Researcher: A lone tryptophan lies in this site, among strands, loops and a helical face. What are the target and the starting binder?

Target, ribosome-binding factor A from Chloroflexota: MSKIRQERTAEQIQFILSELFLREVSDPRLIGITVTQVLIDRELQHANIYVNALGDEEREEEVMAGLASATGFLRGQIAQRLDLRSAPVVRFHWDPRLRYAEEVNDLLDSLEIPPATDDAPPADVVDAAGE

Starting antibody Fv: VH: QVQLQQSDAELVKPGASVKISCKASGYDFTNNLMHWVKQKPEQGLEWIGYIMFSNGNTKYNEKFKGKATLTADKSSSTAYMQLNSLTSEDSAVYFCKMEGPDYWGQGTTLTVSS VL: DIVMTQSQKFMSTSLGNRVSVTCKASQNIISSLAWFQQKPGQSPKTLIYSAKYRESGVPDRFTGSGSGTDFTLTINNVQSEDLAEYFCQQDWSLPYTFGGGTKLEIK

Structure prediction before any mutation:
Amino acid sequence: MSKIRQERTAEQIQFILSELFLREVSDPRLIGITVTQVLIDRELQHANIYVNALGDEEREEEVMAGLASATGFLRGQIAQRLDLRSAPVVRFHWDPRLRYAEEVNDLLDSLEIPPATDDAPPADVVDAAGE
Amino acid sequence: QVQLQQSDAELVKPGASVKISCKASGYDFTNNLMHWVKQKPEQGLEWIGYIMFSNGNTKYNEKFKGKATLTADKSSSTAYMQLNSLTSEDSAVYFCKMEGPDYWGQGTTLTVSS
Amino acid sequence: DIVMTQSQKFMSTSLGNRVSVTCKASQNIISSLAWFQQKPGQSPKTLIYSAKYRESGVPDRFTGSGSGTDFTLTINNVQSEDLAEYFCQQDWSLPYTFGGGTKLEIK
């Protein structure tokens, strides 16, 4: 499995989950969460998904409980939208260092590096609210 | 309430095969993984493998390839594990465990005795 | 295979005490670790997933901590119903593997 395919798949998963949390998921424990990173292994067997509730770090336990409850649904949506032969096992992690805008600004101020884009563009996203 | 109901205990002779079932209820398991775990007295737990209900895809612990075969019938929400060429080393309690959300079956005791 | 080591096979304590069960992974598993409780004659019950989050219905006196290779399950205010064997499991990479278990007893 190529590193490029791993990175592309991870970016696609991050985009899919961000859209689902914004538009599809009604669980109040999952409102306002951000997917900060997705890591997938070489065999596409495990997707490790990092999340935070920007501006509300005290929501960690409620968010993680909501994600645990929704794992099967989210795996199904990932598999369907990626047309993967086998859906990866999803694991959710809390990202305690997510102050992304703050961390990026601090890094940019200290290192003079070009700004990074960390949000997934929705340019080719079809609304999947199967309402 | 989610429940995993496993088939009854089995007493079998060496060389035989057995098929243990795990029926899931109270949830839509289409996209869930069903894991199988072996527990021998005083030797702890070993992961055997998993099966995904939606497509029948399996992964096995290499130690159990050729020993265990996992199948599932999604219309009945039932997973199966067949154990072949039984020896006394296969005597154990076998659990099914659903992932996402996490539930355990009650266990099926297998006794292989000559 | 990732080896999970629970160096304490037996632990004894008194009601109301705090105990810590340890688990060490042979390589970095980030936080991909679960803790299980198994009472005599029963199936395991998931207590902690992803190293530190309690499963639904688990009392808050159970806490998980650690990342990387060193993990701890802490039981505060031990109750009589906490007499059980405790196992860790990694789910970072196949094959998934369990620790050898730690039996908790009350004096």

Modeller: None of these binders has been made or assayed; structures and binding effects alike are computed. HC and LC mark the binder's heavy and light chains, each numbered sequentially rather than by an antibody scheme.

Researcher: The first round puts glutamate in place of LC Asp91, a CDR-L3 residue that grazes target His46 and Arg91. What is the consequence for binding?

Modeller: Greatly reduced binding is predicted, with no reliable pose. The charge is unchanged, so the extra side-chain length may be the problem.

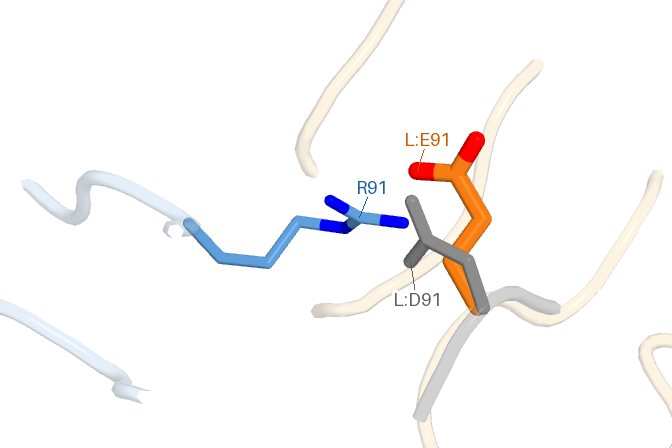
Glutamate (orange) in place of LC Asp91 (gray), overlaid on the earlier pose near target Arg91 (blue). Throughout, dashed lines are the polar contacts of just the one model drawn; the description keeps to bonds found in a majority of the models.

Researcher: Next come isoleucine in place of HC Asn57 and arginine in place of LC Tyr96, which hydrogen-bond to target Ser86 and His46 respectively. Improvement or regression?

Modeller: A large predicted regression, without a trustworthy pose. Isoleucine's side chain cannot hydrogen-bond, and arginine replaces a ring with a flexible charge. Either could be responsible.

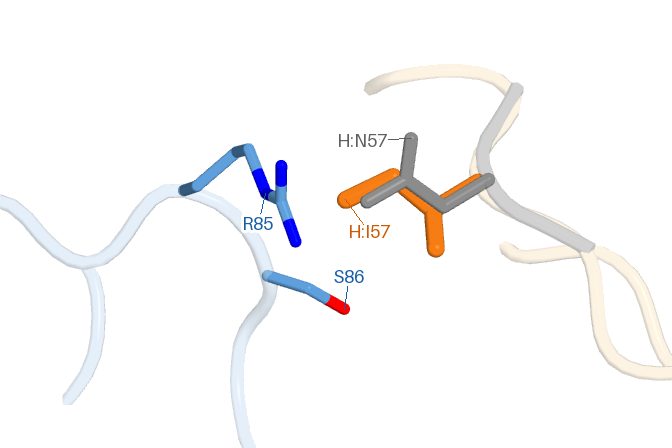
Isoleucine in place of HC Asn57, overlaid on the earlier pose near target Arg85 and Ser86.

Researcher: LC Tyr53, in CDR-L2, hydrogen-bonds to target Glu60 and packs against it and Met64. How would phenylalanine fare in its place?

Modeller: Likely far worse than the current lead, still the starting design. No convincing pose emerges. Only the hydroxyl is removed, which suggests its bond to Glu60 matters.

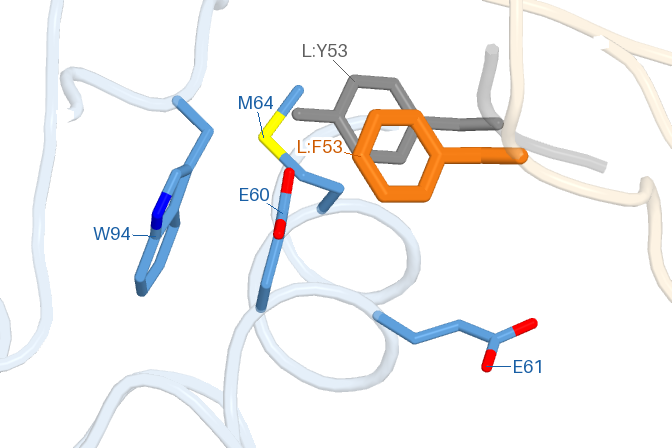
Phenylalanine in place of LC Tyr53, with target Glu60, Glu61, Met64 and Trp94.

Researcher: And isoleucine in place of that same LC Tyr53, against target Glu60 and Met64? Worth it?

Modeller: Probably not; binding is predicted to fall sharply, and the pose is uncertain. A branched hydrocarbon might suit methionine, but offers the glutamate no hydrogen bond.

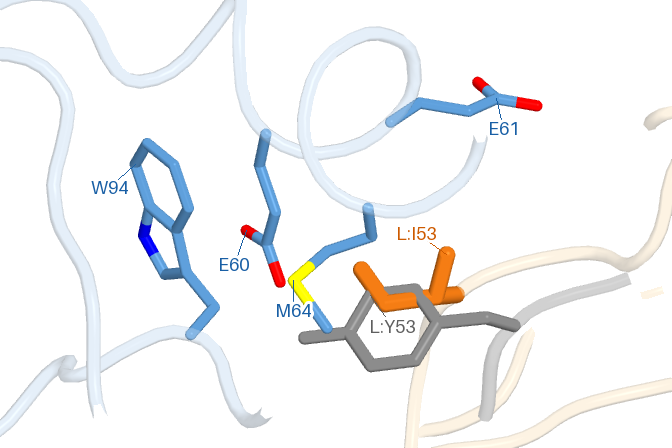
Isoleucine in place of LC Tyr53, with target Glu60, Glu61, Met64 and Trp94.

Researcher: Take arginine in place of HC Tyr27, which brushes target Ser69 from CDR-H1, with phenylalanine in place of LC Trp92, which packs against target Asn48 from CDR-L3. Would binding strengthen?

Modeller: Yes, it is predicted to, and this becomes the current lead. HC Arg27 has no stable target contact, LC Phe92 lightly touches target His46 and Asn48, and HC Lys59 gains a hydrogen bond to target Gln45. The smaller ring may let the binder settle differently, but neither substitution can be credited alone.

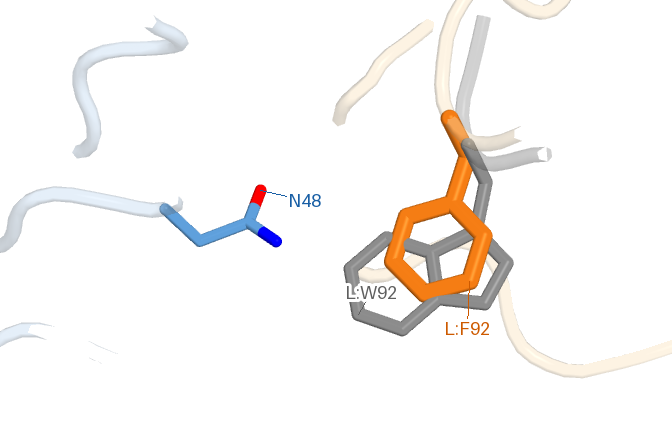
Phenylalanine in place of LC Trp92, with target Asn48.

Researcher: Now tryptophan in place of HC Tyr50, which rests on target Val89, and histidine in place of LC Ser31, which grazes target His93. What happens to binding?

Modeller: It is predicted to drop steeply, leaving no dependable pose. Both side chains grow, so crowding at either position is plausible.

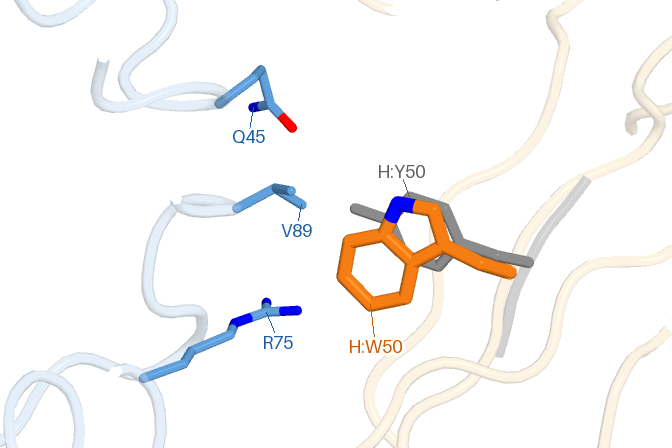
Tryptophan in place of HC Tyr50, with target Gln45, Arg75 and Val89.

Researcher: HC Pro101, in CDR-H3, skims target Ala68 and Ser69 on the helical face. Is arginine in its place a step forward or back?

Modeller: A long step back, as modelled. The arginine packs against Ala68 and the pose shifts. LC Ser32 gains a hydrogen bond to target His93, and LC Asp91 and Phe92 gain backbone bonds with target His46. However, HC Asn31 leaves target Gly76, and HC Asn55 loses its bond to the backbone of target Arg85. Proline's compact rigidity may help seat the heavy chain.

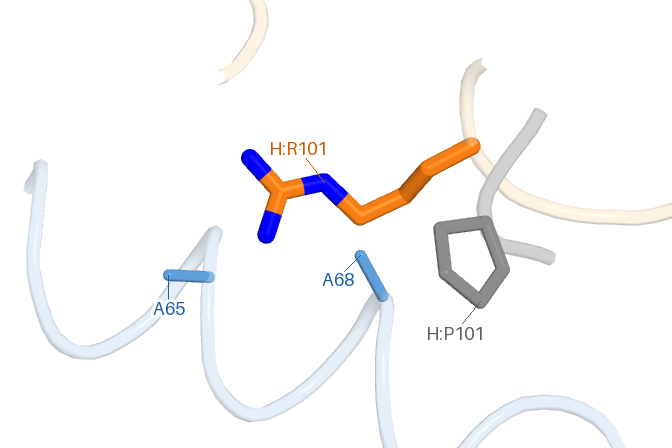
Arginine in place of HC Pro101, with the old binder overlaid on the new pose near target Ala65 and Ala68.

Researcher: HC Met52, in CDR-H2, packs against target Arg75. How would glutamate in its place compare with the current lead?

Modeller: Likely far better, and it is carried forward. The glutamate forms a salt bridge with Arg75 and a hydrogen bond to target Ser86, probably the source of the gain, since methionine cannot answer the arginine's charge. HC Tyr50 now bonds to target Gln45, LC Leu94 packs against that glutamine, and LC Tyr53 reaches target Glu61. HC Asn57 gives up a bond to the backbone of target Arg85.

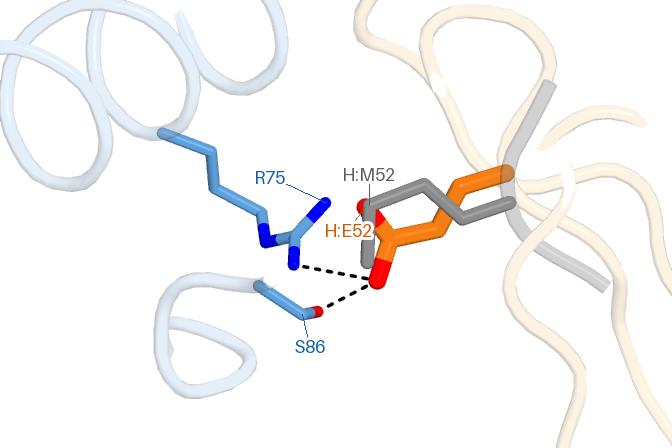
Glutamate in place of HC Met52, with target Arg75 and Ser86.

Researcher: LC Tyr53 now lies against target Glu60, Glu61 and Met64, still bonding to Glu60. Is leucine worth having in its place?

Modeller: Probably not; a large loss is expected, with no credible pose. Like phenylalanine and isoleucine, leucine lacks the hydroxyl this acidic patch seems to need.

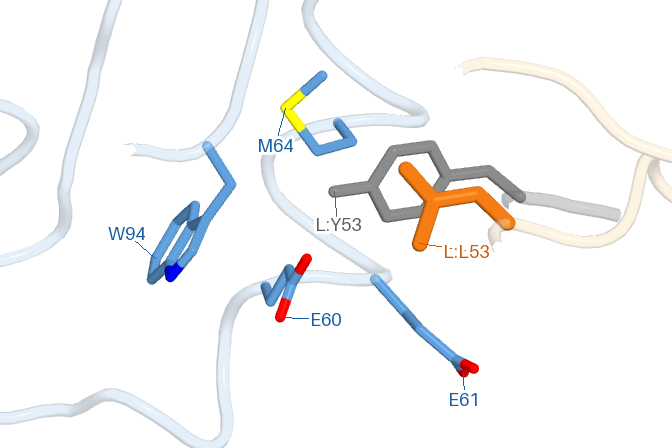
Leucine in place of LC Tyr53, with target Glu60, Glu61, Met64 and Trp94.

Researcher: Would proline in place of LC Ser93, just touching target His46, strengthen binding?

Modeller: No, it is predicted to weaken greatly, and no pose is reliable. So faint a contact hardly explains that. Proline may distort the CDR-L3 backbone.

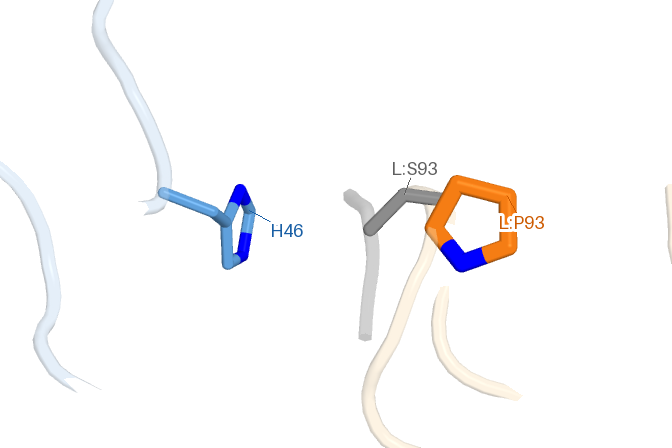
Proline in place of LC Ser93, with target His46.

Researcher: What follows from arginine in place of LC Ser31 and glycine in place of LC Ser50? The serines brush target His93 and Phe92 respectively.

Modeller: Much weaker predicted binding. Neither new residue keeps a lasting target contact. HC Tyr50 loses its bond to target Gln45, while LC Tyr49 and Tyr53 stop packing against target Met64 and Glu61 respectively. Added bulk or a looser loop could be unsettling the interface.

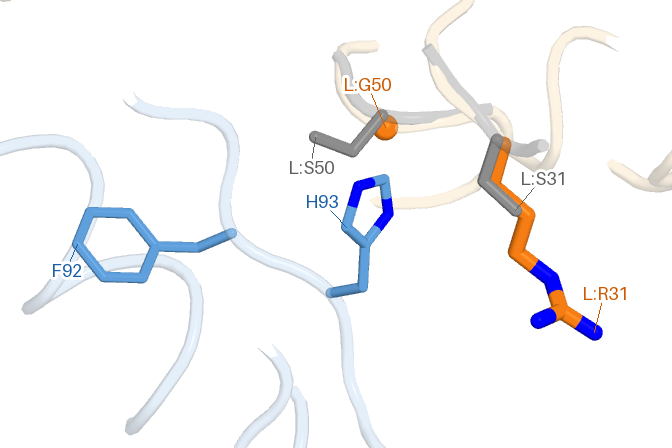
Arginine in place of LC Ser31 and glycine in place of LC Ser50, with target Phe92 and His93.

Researcher: Consider glycine in place of HC Asn57, now only grazing target Ser86, and arginine in place of LC Tyr49. That framework tyrosine packs against target Met64 and Ala68 and bonds to the backbone of target Ala65. Better or worse?

Modeller: Neither; predicted binding is on par, and the current lead stays. The glycine makes no steady contact, the arginine just reaches Ala68, and LC Tyr53 slips off target Glu61. The contacts do not explain why these losses cost so little.

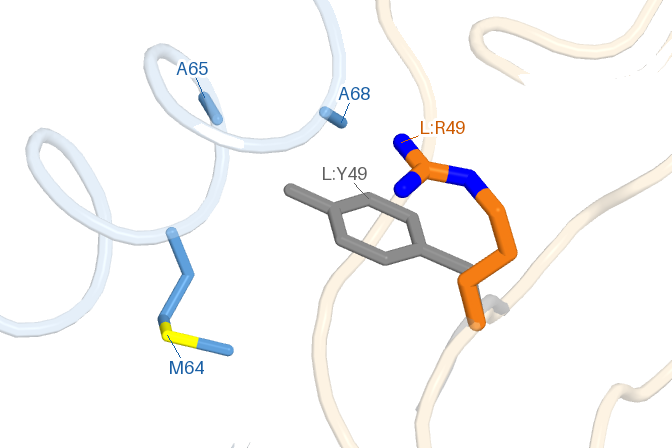
Arginine in place of LC Tyr49, with target Met64, Ala65 and Ala68.

Researcher: How would the binder fare with tyrosine in place of LC Ser31, glancing off target His93, and aspartate in place of LC Leu94, packed against target Gln45 and His46?

Modeller: Likely far worse. Both new residues make only faint contact. LC Ile30 comes off target His93, LC Tyr49 comes off target Met64, and HC Tyr50 loses its bond to Gln45. A short, charged aspartate is probably a poor substitute for leucine's packing, though the tyrosine may contribute.

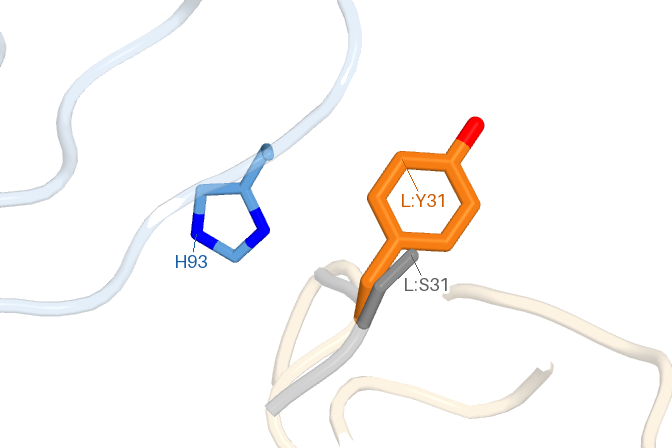
Tyrosine in place of LC Ser31, with target His93.

Researcher: Is histidine worthwhile in place of LC Ser93, at the fringe of target His46?

Modeller: Not for binding; little change is expected, so the current lead stands. The histidine only brushes target Glu43 and His46. This position apparently has room for a larger side chain, which fits a backbone explanation for proline.

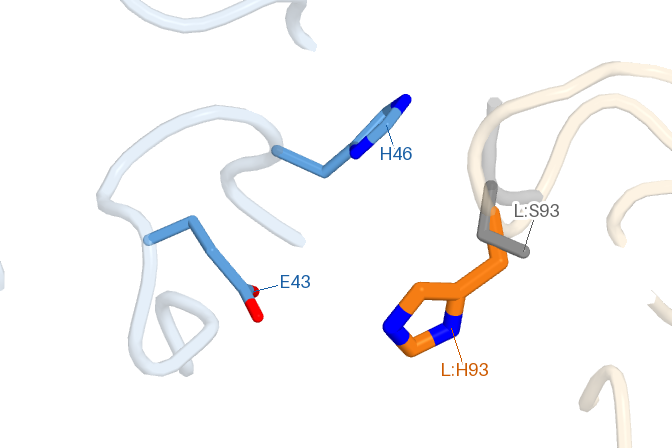
Histidine in place of LC Ser93, with target Glu43 and His46.

Researcher: Which design is best overall?

Modeller: The one carrying HC Arg27, HC Glu52 and LC Phe92. It is predicted to bind far better than the start, with a confidently modelled interface.

Final sequence: VH: QVQLQQSDAELVKPGASVKISCKASGRDFTNNLMHWVKQKPEQGLEWIGYIEFSNGNTKYNEKFKGKATLTADKSSSTAYMQLNSLTSEDSAVYFCKMEGPDYWGQGTTLTVSS VL: DIVMTQSQKFMSTSLGNRVSVTCKASQNIISSLAWFQQKPGQSPKTLIYSAKYRESGVPDRFTGSGSGTDFTLTINNVQSEDLAEYFCQQDFSLPYTFGGGTKLEIK

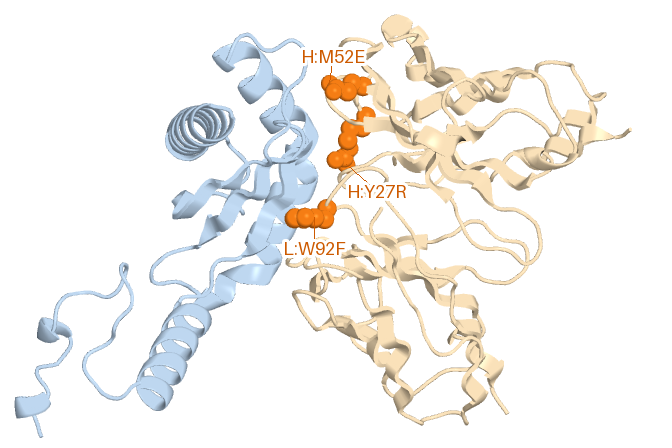
The final complex, with the target pale blue, the binder pale orange and the side chains that differ from the start as orange spheres.

Researcher: So what does this target want from a binder?

Modeller: The predictions favor acidic partners for its arginines: HC Glu52 for target Arg75, and HC Glu99 and the short LC Asp91 for target Arg91. Around target Glu60 and Met64, they favor LC Tyr53, with both ring and hydroxyl, while LC Lys52 pairs with the glutamate.

Target Gln45 and His46 take hydrogen bonds from HC Tyr50, HC Lys59, LC Tyr96 and the backbone of LC Phe92, plus packing from LC Leu94. HC Leu33 and Tyr50 cover target Val89.

The predictions argue against purely hydrophobic replacements for LC Tyr53, lengthening LC Asp91, proline at LC position 93 and arginine in place of HC Pro101. Larger residues in place of LC Ser31 also look risky, though each comes paired with another substitution. Even a residue that scarcely touches the target can be costly to change.